Client: A tryptophan on a beta strand marks the site on my target, a DUF3224 domain-containing protein from Streptomycetaceae.

The target sequence is: MTQMRIQATFVVDVWDGTDDDQVDGGPVTGRVELTKTYTEGDVKGSATGHMVTTQGPGGAAYVAQERVTGIMGGRTGTFVLEHRATQVPGTDPVTWAGIVPGSGTGELAGVSGEGSLGHGTLDLQVEFATDGAA

The starting nanobody is: QVQLVESGGGMVQPGGSLRLSCAASGFDFDMYAMSWVRRAPGKGPEWVSYIIELFGAILYADSVKGRFTISRDNAKNTLYLQMNSLKPEDTALYYCARHNWRSGKIAYWGQGTQVTVSS

Here is the predicted structure of the unmutated complex.
Amino acid sequence: MTQMRIQATFVVDVWDGTDDDQVDGGPVTGRVELTKTYTEGDVKGSATGHMVTTQGPGGAAYVAQERVTGIMGGRTGTFVLEHRATQVPGTDPVTWAGIVPGSGTGELAGVSGEGSLGHGTLDLQVEFATDGAA
Amino acid sequence: QVQLVESGGGMVQPGGSLRLSCAASGFDFDMYAMSWVRRAPGKGPEWVSYIIELFGAILYADSVKGRFTISRDNAKNTLYLQMNSLKPEDTALYYCARHNWRSGKIAYWGQGTQVTVSS
Repeated sequence: MTQMRIQATFVVDVWDGTDDDQVDGGPVTGRVELTKTYTEGDVKGSATGHMVTTQGPGGAAYVAQERVTGIMGGRTGTFVLEHRATQVPGTDPVTWAGIVPGSGTGELAGVSGEGSLGHGTLDLQVEFATDGAA
Repeated sequence: QVQLVESGGGMVQPGGSLRLSCAASGFDFDMYAMSWVRRAPGKGPEWVSYIIELFGAILYADSVKGRFTISRDNAKNTLYLQMNSLKPEDTALYYCARHNWRSGKIAYWGQGTQVTVSS
């Protein structure tokens, strides 16, 4: 098992959102289809993801999963990243990200990890199932 | 009532830099996605950049990637656009816009601030 702090940047290439049902006096819920490119750092590749959202005057939240395809920590394969955030007006968001257990393929088989996403940034503490390739 | 007031435009030589600001009032600024949109002479509106703080999403039009940086200061209710390596084709009236919660559509616009890039 090899542990590594993974730090990377990304850009969002597609953001395609739609609204769901609305209840009078309640928040708007919706869905987003998105794609990303991981550009610099310890992840290089692309991702396709899905997000469900709630947004209203009293607060907002989302949950998302995205499949990342490319290279992480020198290892080629895919994995699924789960992430979420919640925000109350006037506060910083509370965020979390994690690699879905069992989702790794190729050289990423057995990978695990968790951390956070920022604006265009990924920061994970990752554990690889095998000692890495360079 | 929602108000958006842009500032920071001006004349600059090619290769120069400007920082645009947008003062927002009348709503909970940190809860809304915000964008910059520009209108060049004789052209329709062109989306420039978009920021959604909660979702960690920042998007740029291809024509400005690597040169422009959007940011926000929620404590000051202010949206920014840092424009570097300006080109004559960046000449436009730049608007700050607030998106609608339901559709992500732009619901409110400011009056705009002029950016002119010429020798």

How do they meet?

Consultant: That tryptophan, target W15, lies against binder I52, F55, A57 and L59 in CDR2, with CDR1 and CDR3 also reaching the target. Every structure and outcome here comes from computational prediction, with no laboratory measurement behind it. Each variant mutates the binder and is compared with the reference, the best design so far.

Client: Binder M31 in CDR1 rests on target G59, A60 and P89. What does M31N do?

Consultant: Predicted binding is weaker, and the binder cannot be placed reliably. Short, polar asparagine probably suits this nonpolar patch less than methionine does.

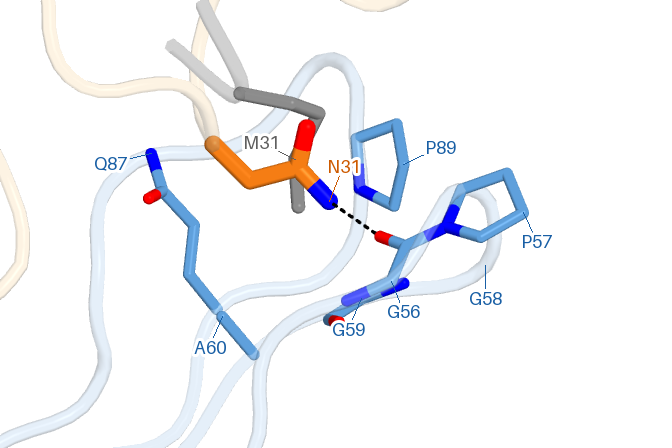
M31N near target G59, A60 and P89, with the old side chain gray, the new one orange and target residues blue. Here and below, any dashes link polar atoms that lie close in one sampled model; the text goes by what most predictions agree on, which may be fewer bonds.

Client: And A57D, where the alanine touches target W15?

Consultant: It is predicted to weaken binding. No dependable structure emerges, but burying a charge beside an aromatic ring is likely costly.

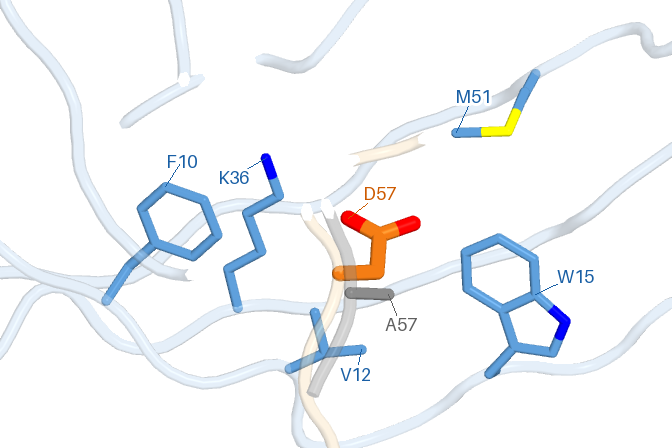
A57D beside target V12, W15 and K36.

Client: Suppose that alanine changes through A57F, alongside W101V in CDR3, where the tryptophan meets target Q55, G56 and P57?

Consultant: This variant is expected to be a weaker binder, and its placement is uncertain. Crowding at 57 or lost packing at 101 could be responsible.

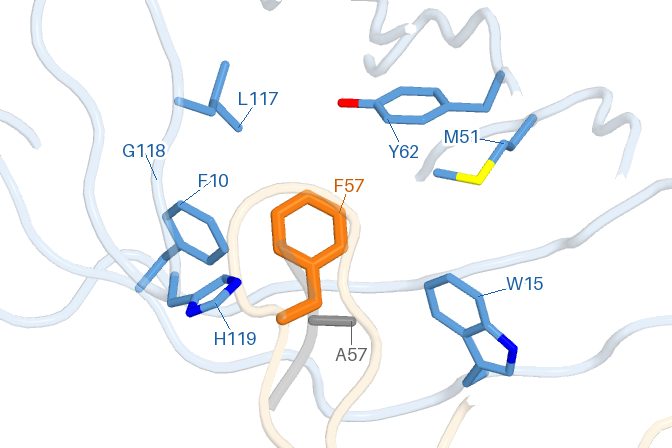
A57F, laid onto the earlier design's pose, near target F10, W15 and Y62.

Client: Binder I58 lies against target H119. How does I58P fare?

Consultant: Predicted binding is reduced, with no clear docking geometry. Proline lacks a backbone NH and may distort this stretch of CDR2.

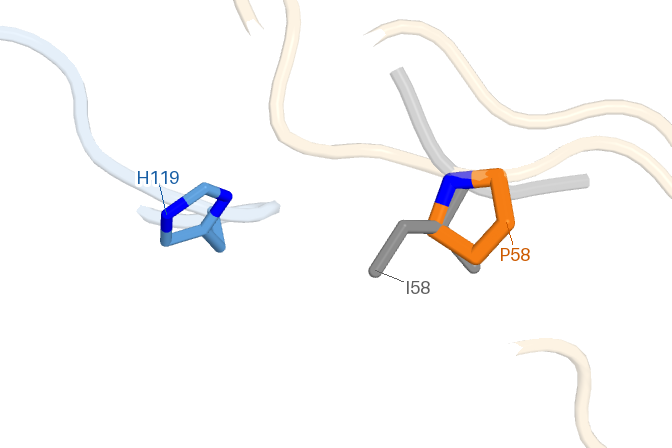
I58P beside target H119.

Client: What about D30Y with A33V? Binder D30 hydrogen-bonds to the backbone of target G90, while A33 has no consistent partner.

Consultant: The pair is predicted to be damaging. Without a trustworthy complex, I cannot separate a lost hydrogen bond from added bulk at either position.

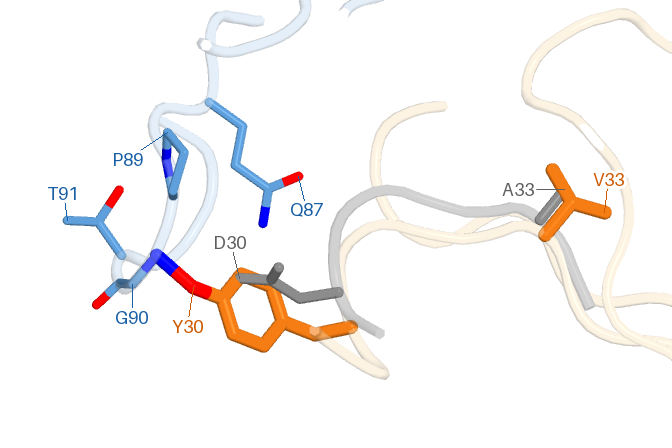
D30Y and A33V with target Q87, P89, G90 and T91.

Client: Binder L59 covers target V12 and W15. What happens with L59P?

Consultant: Predicted binding is weaker. The arrangement is unresolved, though proline plausibly sacrifices both leucine's reach and its backbone shape.

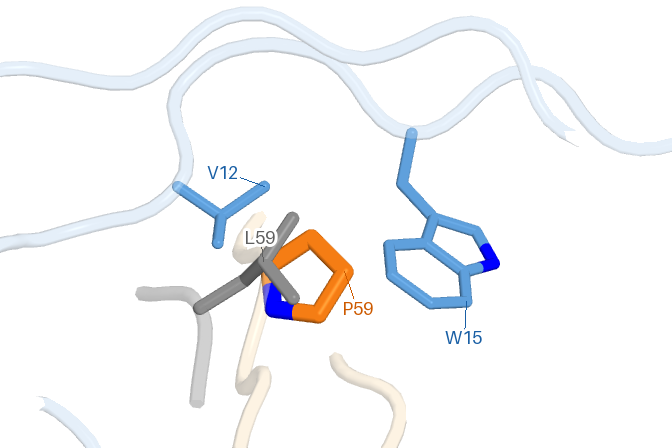
L59P beside target V12 and W15.

Client: And D28R with S103D? Binder D28 grazes target P57, and the S103 backbone bonds to target D19.

Consultant: Together they are predicted to weaken binding, leaving no reliable pose. The new aspartate might repel target D19, but the arginine could also contribute.

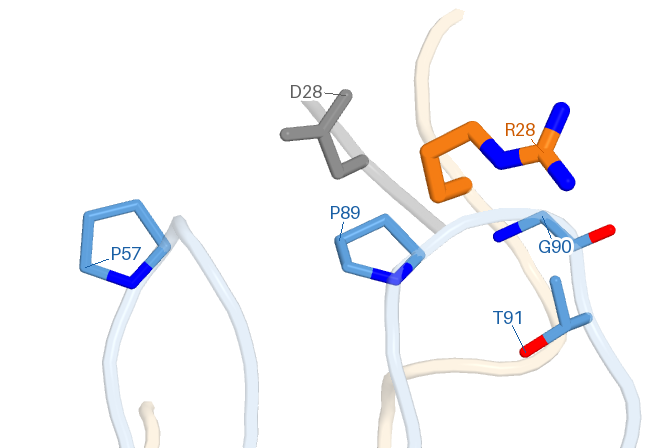
D28R near target P57, P89, G90 and T91.

Client: Binder Y50 only brushes target W15. What of Y50P?

Consultant: It is predicted to be damaging, so the starting design remains the reference. The contacts offer no explanation, as the variant has no settled placement; proline may disturb the strand supporting CDR2.

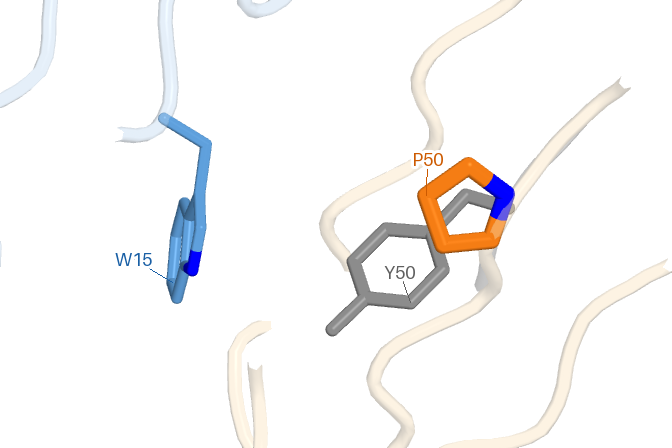
Y50P near target W15.

Client: How about S103T with G104L? Binder S103 has that bond to target D19, and G104 makes no lasting contact.

Consultant: Predicted binding is improved, and this becomes the reference. Binder L104 now packs against target W15, while T103 only skims target G17, T18 and D19. Covering the tryptophan with leucine is a plausible reason, although the mutations come together and contacts also shift in CDR1 and CDR2.

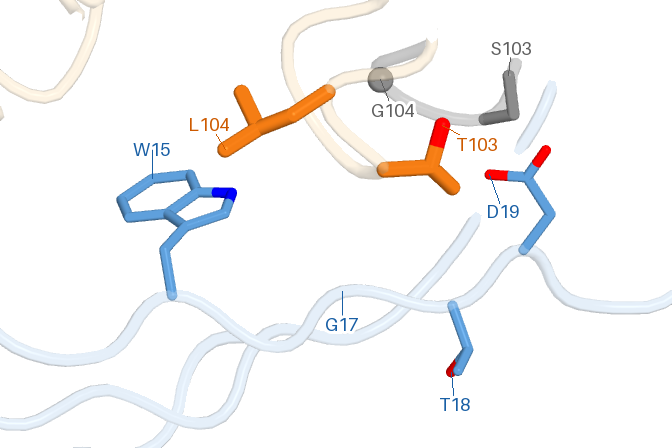
S103T and G104L, with the old binder laid onto the new pose, near target W15 and D19.

Client: Consider E53D, L54Y and F55G. Binder E53 touches target P93 and bonds to H119; L54 meets a target patch including A60, Y62 and A85; F55 contacts target W15, M51, T53 and Y62.

Consultant: Predicted binding is much stronger, and all three mutations join the reference. Binder D53 keeps the bond to target H119, Y54 lies against target A60 and Y62 while hydrogen-bonding to Q87, and the G55 backbone bonds to target Y62. Giving up phenylalanine may let the loop settle closer, but no single mutation can take the credit.

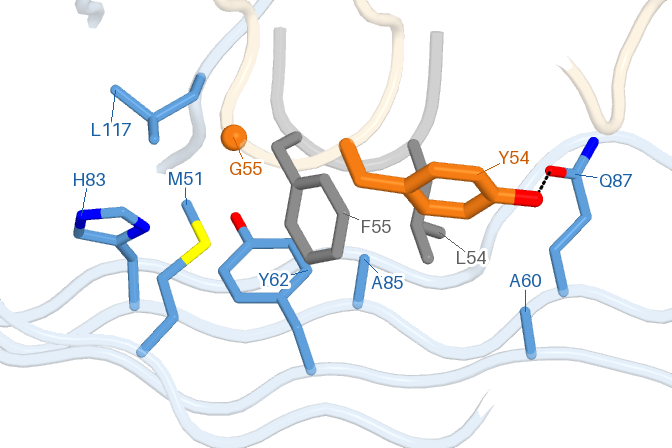
L54Y and F55G among target M51, A60, Y62 and Q87.

Client: What about M31T with R102S? Binder M31 contacts target G59, A60, Q87 and P89. Binder R102 forms a salt bridge with target D19, bonds to W15 and T53, and touches V28, G30 and V32.

Consultant: This is expected to be a much weaker binder. Binder S102 still hydrogen-bonds to target W15 and D19 but loses the salt bridge and packing, while T31 leaves target G59 and A60. Both replacements probably cover too little surface.

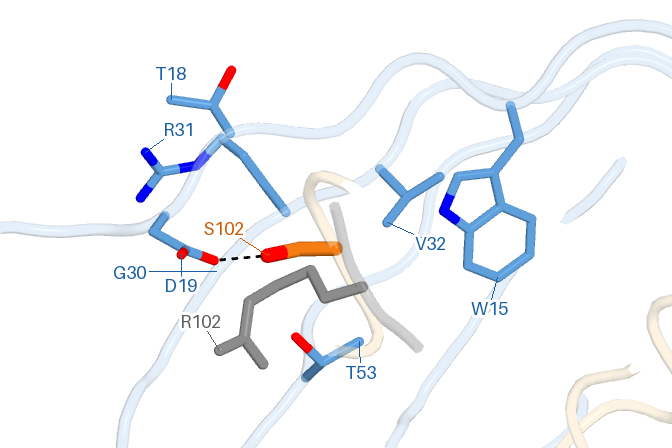
R102S near target W15, D19, V32 and T53.

Client: Binder H99 has no steady contact with the target. Does H99A matter?

Consultant: It is predicted to be advantageous and is carried forward. Alanine makes no steady contact either, but binder W101 trades packing against target W15 for Y62, and R102 gains packing against target D19 and Q55. The effect seems indirect, perhaps through room for CDR3 to rearrange.

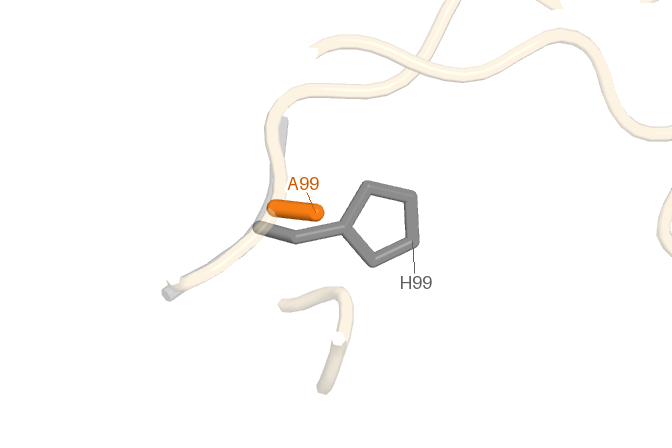
H99A, with no target residue close enough to be drawn.

Client: Binder G56 shares a backbone hydrogen bond with target G120. What does G56W do?

Consultant: Predicted binding is reduced. Tryptophan keeps that bond and adds contacts with target P93, T95, L117, G118 and H119, yet binder G55 loses its bond to target Y62. A side chain here may strain the loop more than the extra packing repays.

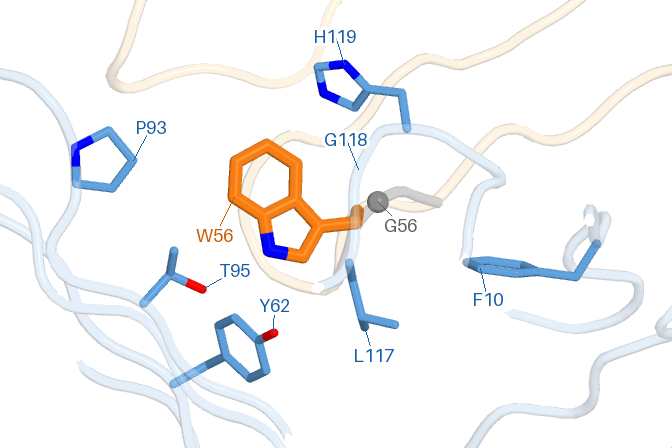
G56W among target Y62, P93, T95, L117 and H119.

Client: And D30A, I58F and L59F together? Binder D30 now bonds to target Q87, I58 pairs backbones with target V12 and touches H119, and L59 covers target V12 and W15.

Consultant: They are predicted to weaken binding greatly. Binder A30 loses the hydrogen bond, F58 loses the backbone pairing, and framework K65 loses its salt bridge with target D13, although F59 keeps leucine's partners. The larger rings may push the binder off the target strand.

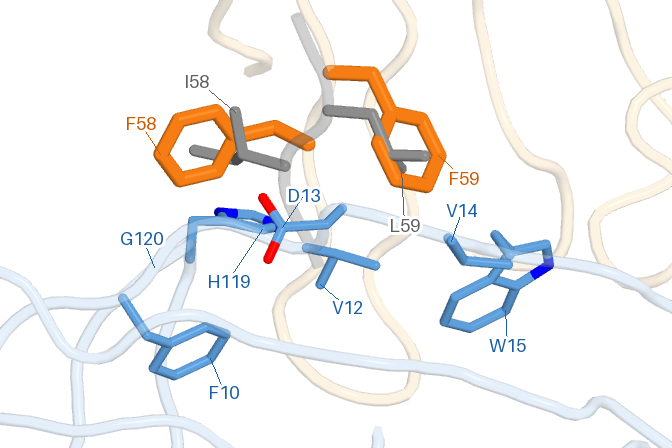
I58F and L59F near target V12, D13, W15 and H119.

Client: What if L59F comes with R102E, replacing the arginine paired with target D19?

Consultant: Predicted binding is far weaker, with no credible placement. Glutamate probably repels target D19, though L59F never appears alone and may share the blame.

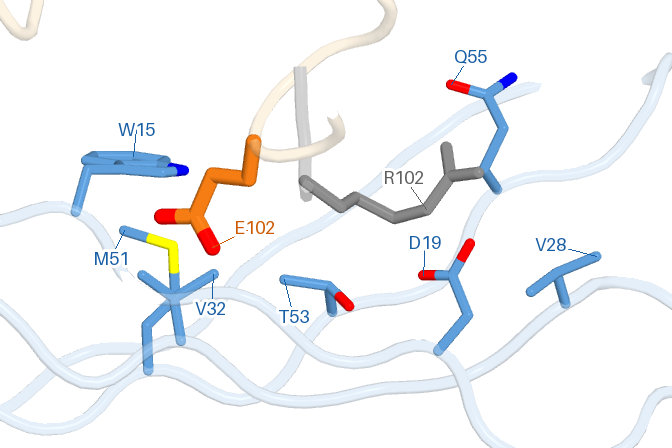
R102E, laid onto the earlier design's pose, near target W15, D19 and T53.

Client: Back at the glycine bonded to target G120, how does G56H fare?

Consultant: It is predicted to be severely damaging. Histidine retains the backbone bond and hydrogen-bonds to target Y62, but binder Y54, G55 and W101 all lose their contacts with that tyrosine. It appears to displace a better arrangement.

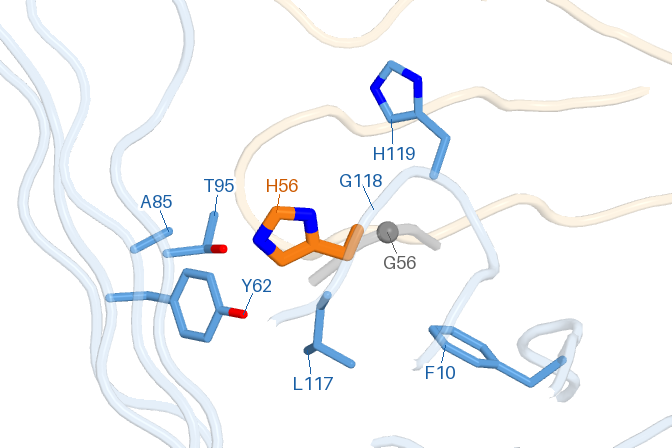
G56H among target Y62, T95, L117 and G118.

Client: And G56K with M31S and D53T? Binder M31 rests on target G59, Q87 and P89, and D53 bonds to target H119.

Consultant: This variant is expected to be a weaker binder. Binder K56 keeps the backbone bond and gains a salt bridge with target D92, but S31 and T53 make only glancing contact. Those losses may outweigh the gain, or replacing glycine may itself be costly.

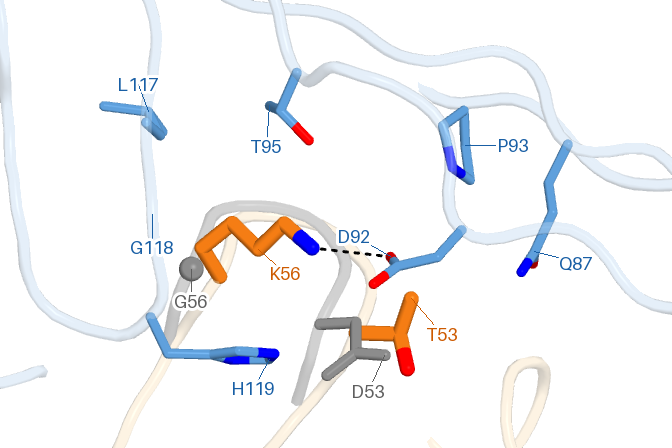
G56K and D53T near target Q87, D92 and H119.

Client: Binder I51 also touches target H119. What about I51V?

Consultant: Predicted binding is essentially unchanged, and the reference keeps isoleucine. Valine still reaches target H119, which may explain the tolerance, although binder D53 no longer packs there.

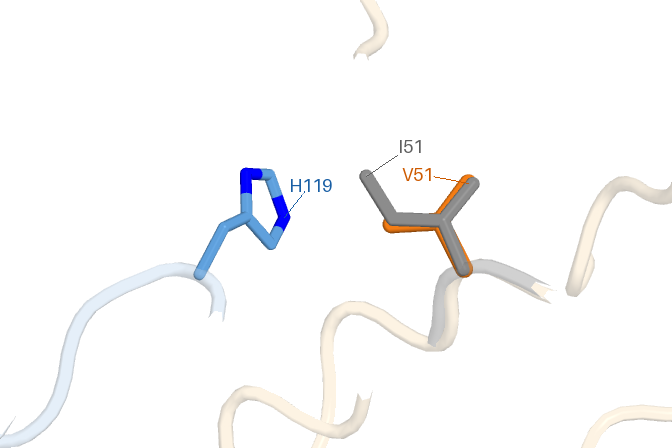
I51V beside target H119.

Client: Which design ranks best overall?

Consultant: The one carrying E53D, L54Y, F55G, H99A, S103T and G104L. Its predicted binding is much stronger than the starting design's, and its interface is modelled with confidence.

Its sequence is: QVQLVESGGGMVQPGGSLRLSCAASGFDFDMYAMSWVRRAPGKGPEWVSYIIDYGGAILYADSVKGRFTISRDNAKNTLYLQMNSLKPEDTALYYCARANWRTLKIAYWGQGTQVTVSS

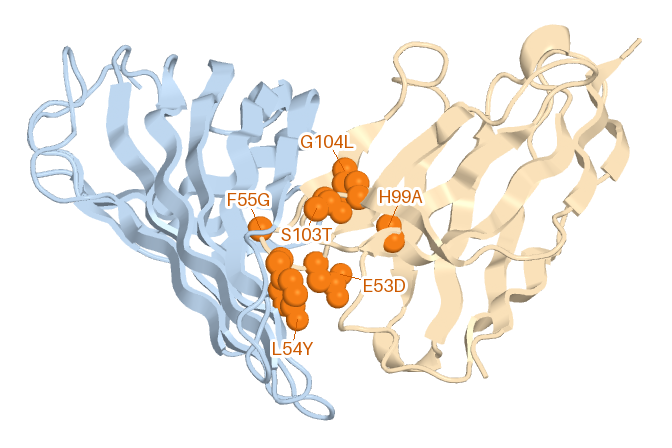
The whole final complex, with the target pale blue, the binder pale orange and side chains that differ from the start as orange spheres.

Client: So what does this target want from a binder?

Consultant: The predictions favor nonpolar side chains around target W15, supplied by binder I52, a small A57, L59 and L104. They also favor close backbone contact from CDR2: binder G55 bonds to target Y62, G56 to target G120, and I58 to target V12. Beside these, binder D53 offers a hydrogen bond to target H119, and Y54 combines aromatic packing with a bond to target Q87.

In CDR3, they favor a long, positive R102 facing target D19, an aromatic W101 against target T53 and Y62, and a small residue at binder position 99. Binder D30 and M31 hold the region around target Q87 and P89, while binder K65 pairs with target D13.

The predictions argue against proline at binder positions 50, 58 and 59, aspartate at 57, bulky replacements for G56, and short polar residues at 31. Shortening R102, reversing its charge, or placing aromatic rings at 58 and 59 also looks unfavorable, though that evidence comes only from combined mutations.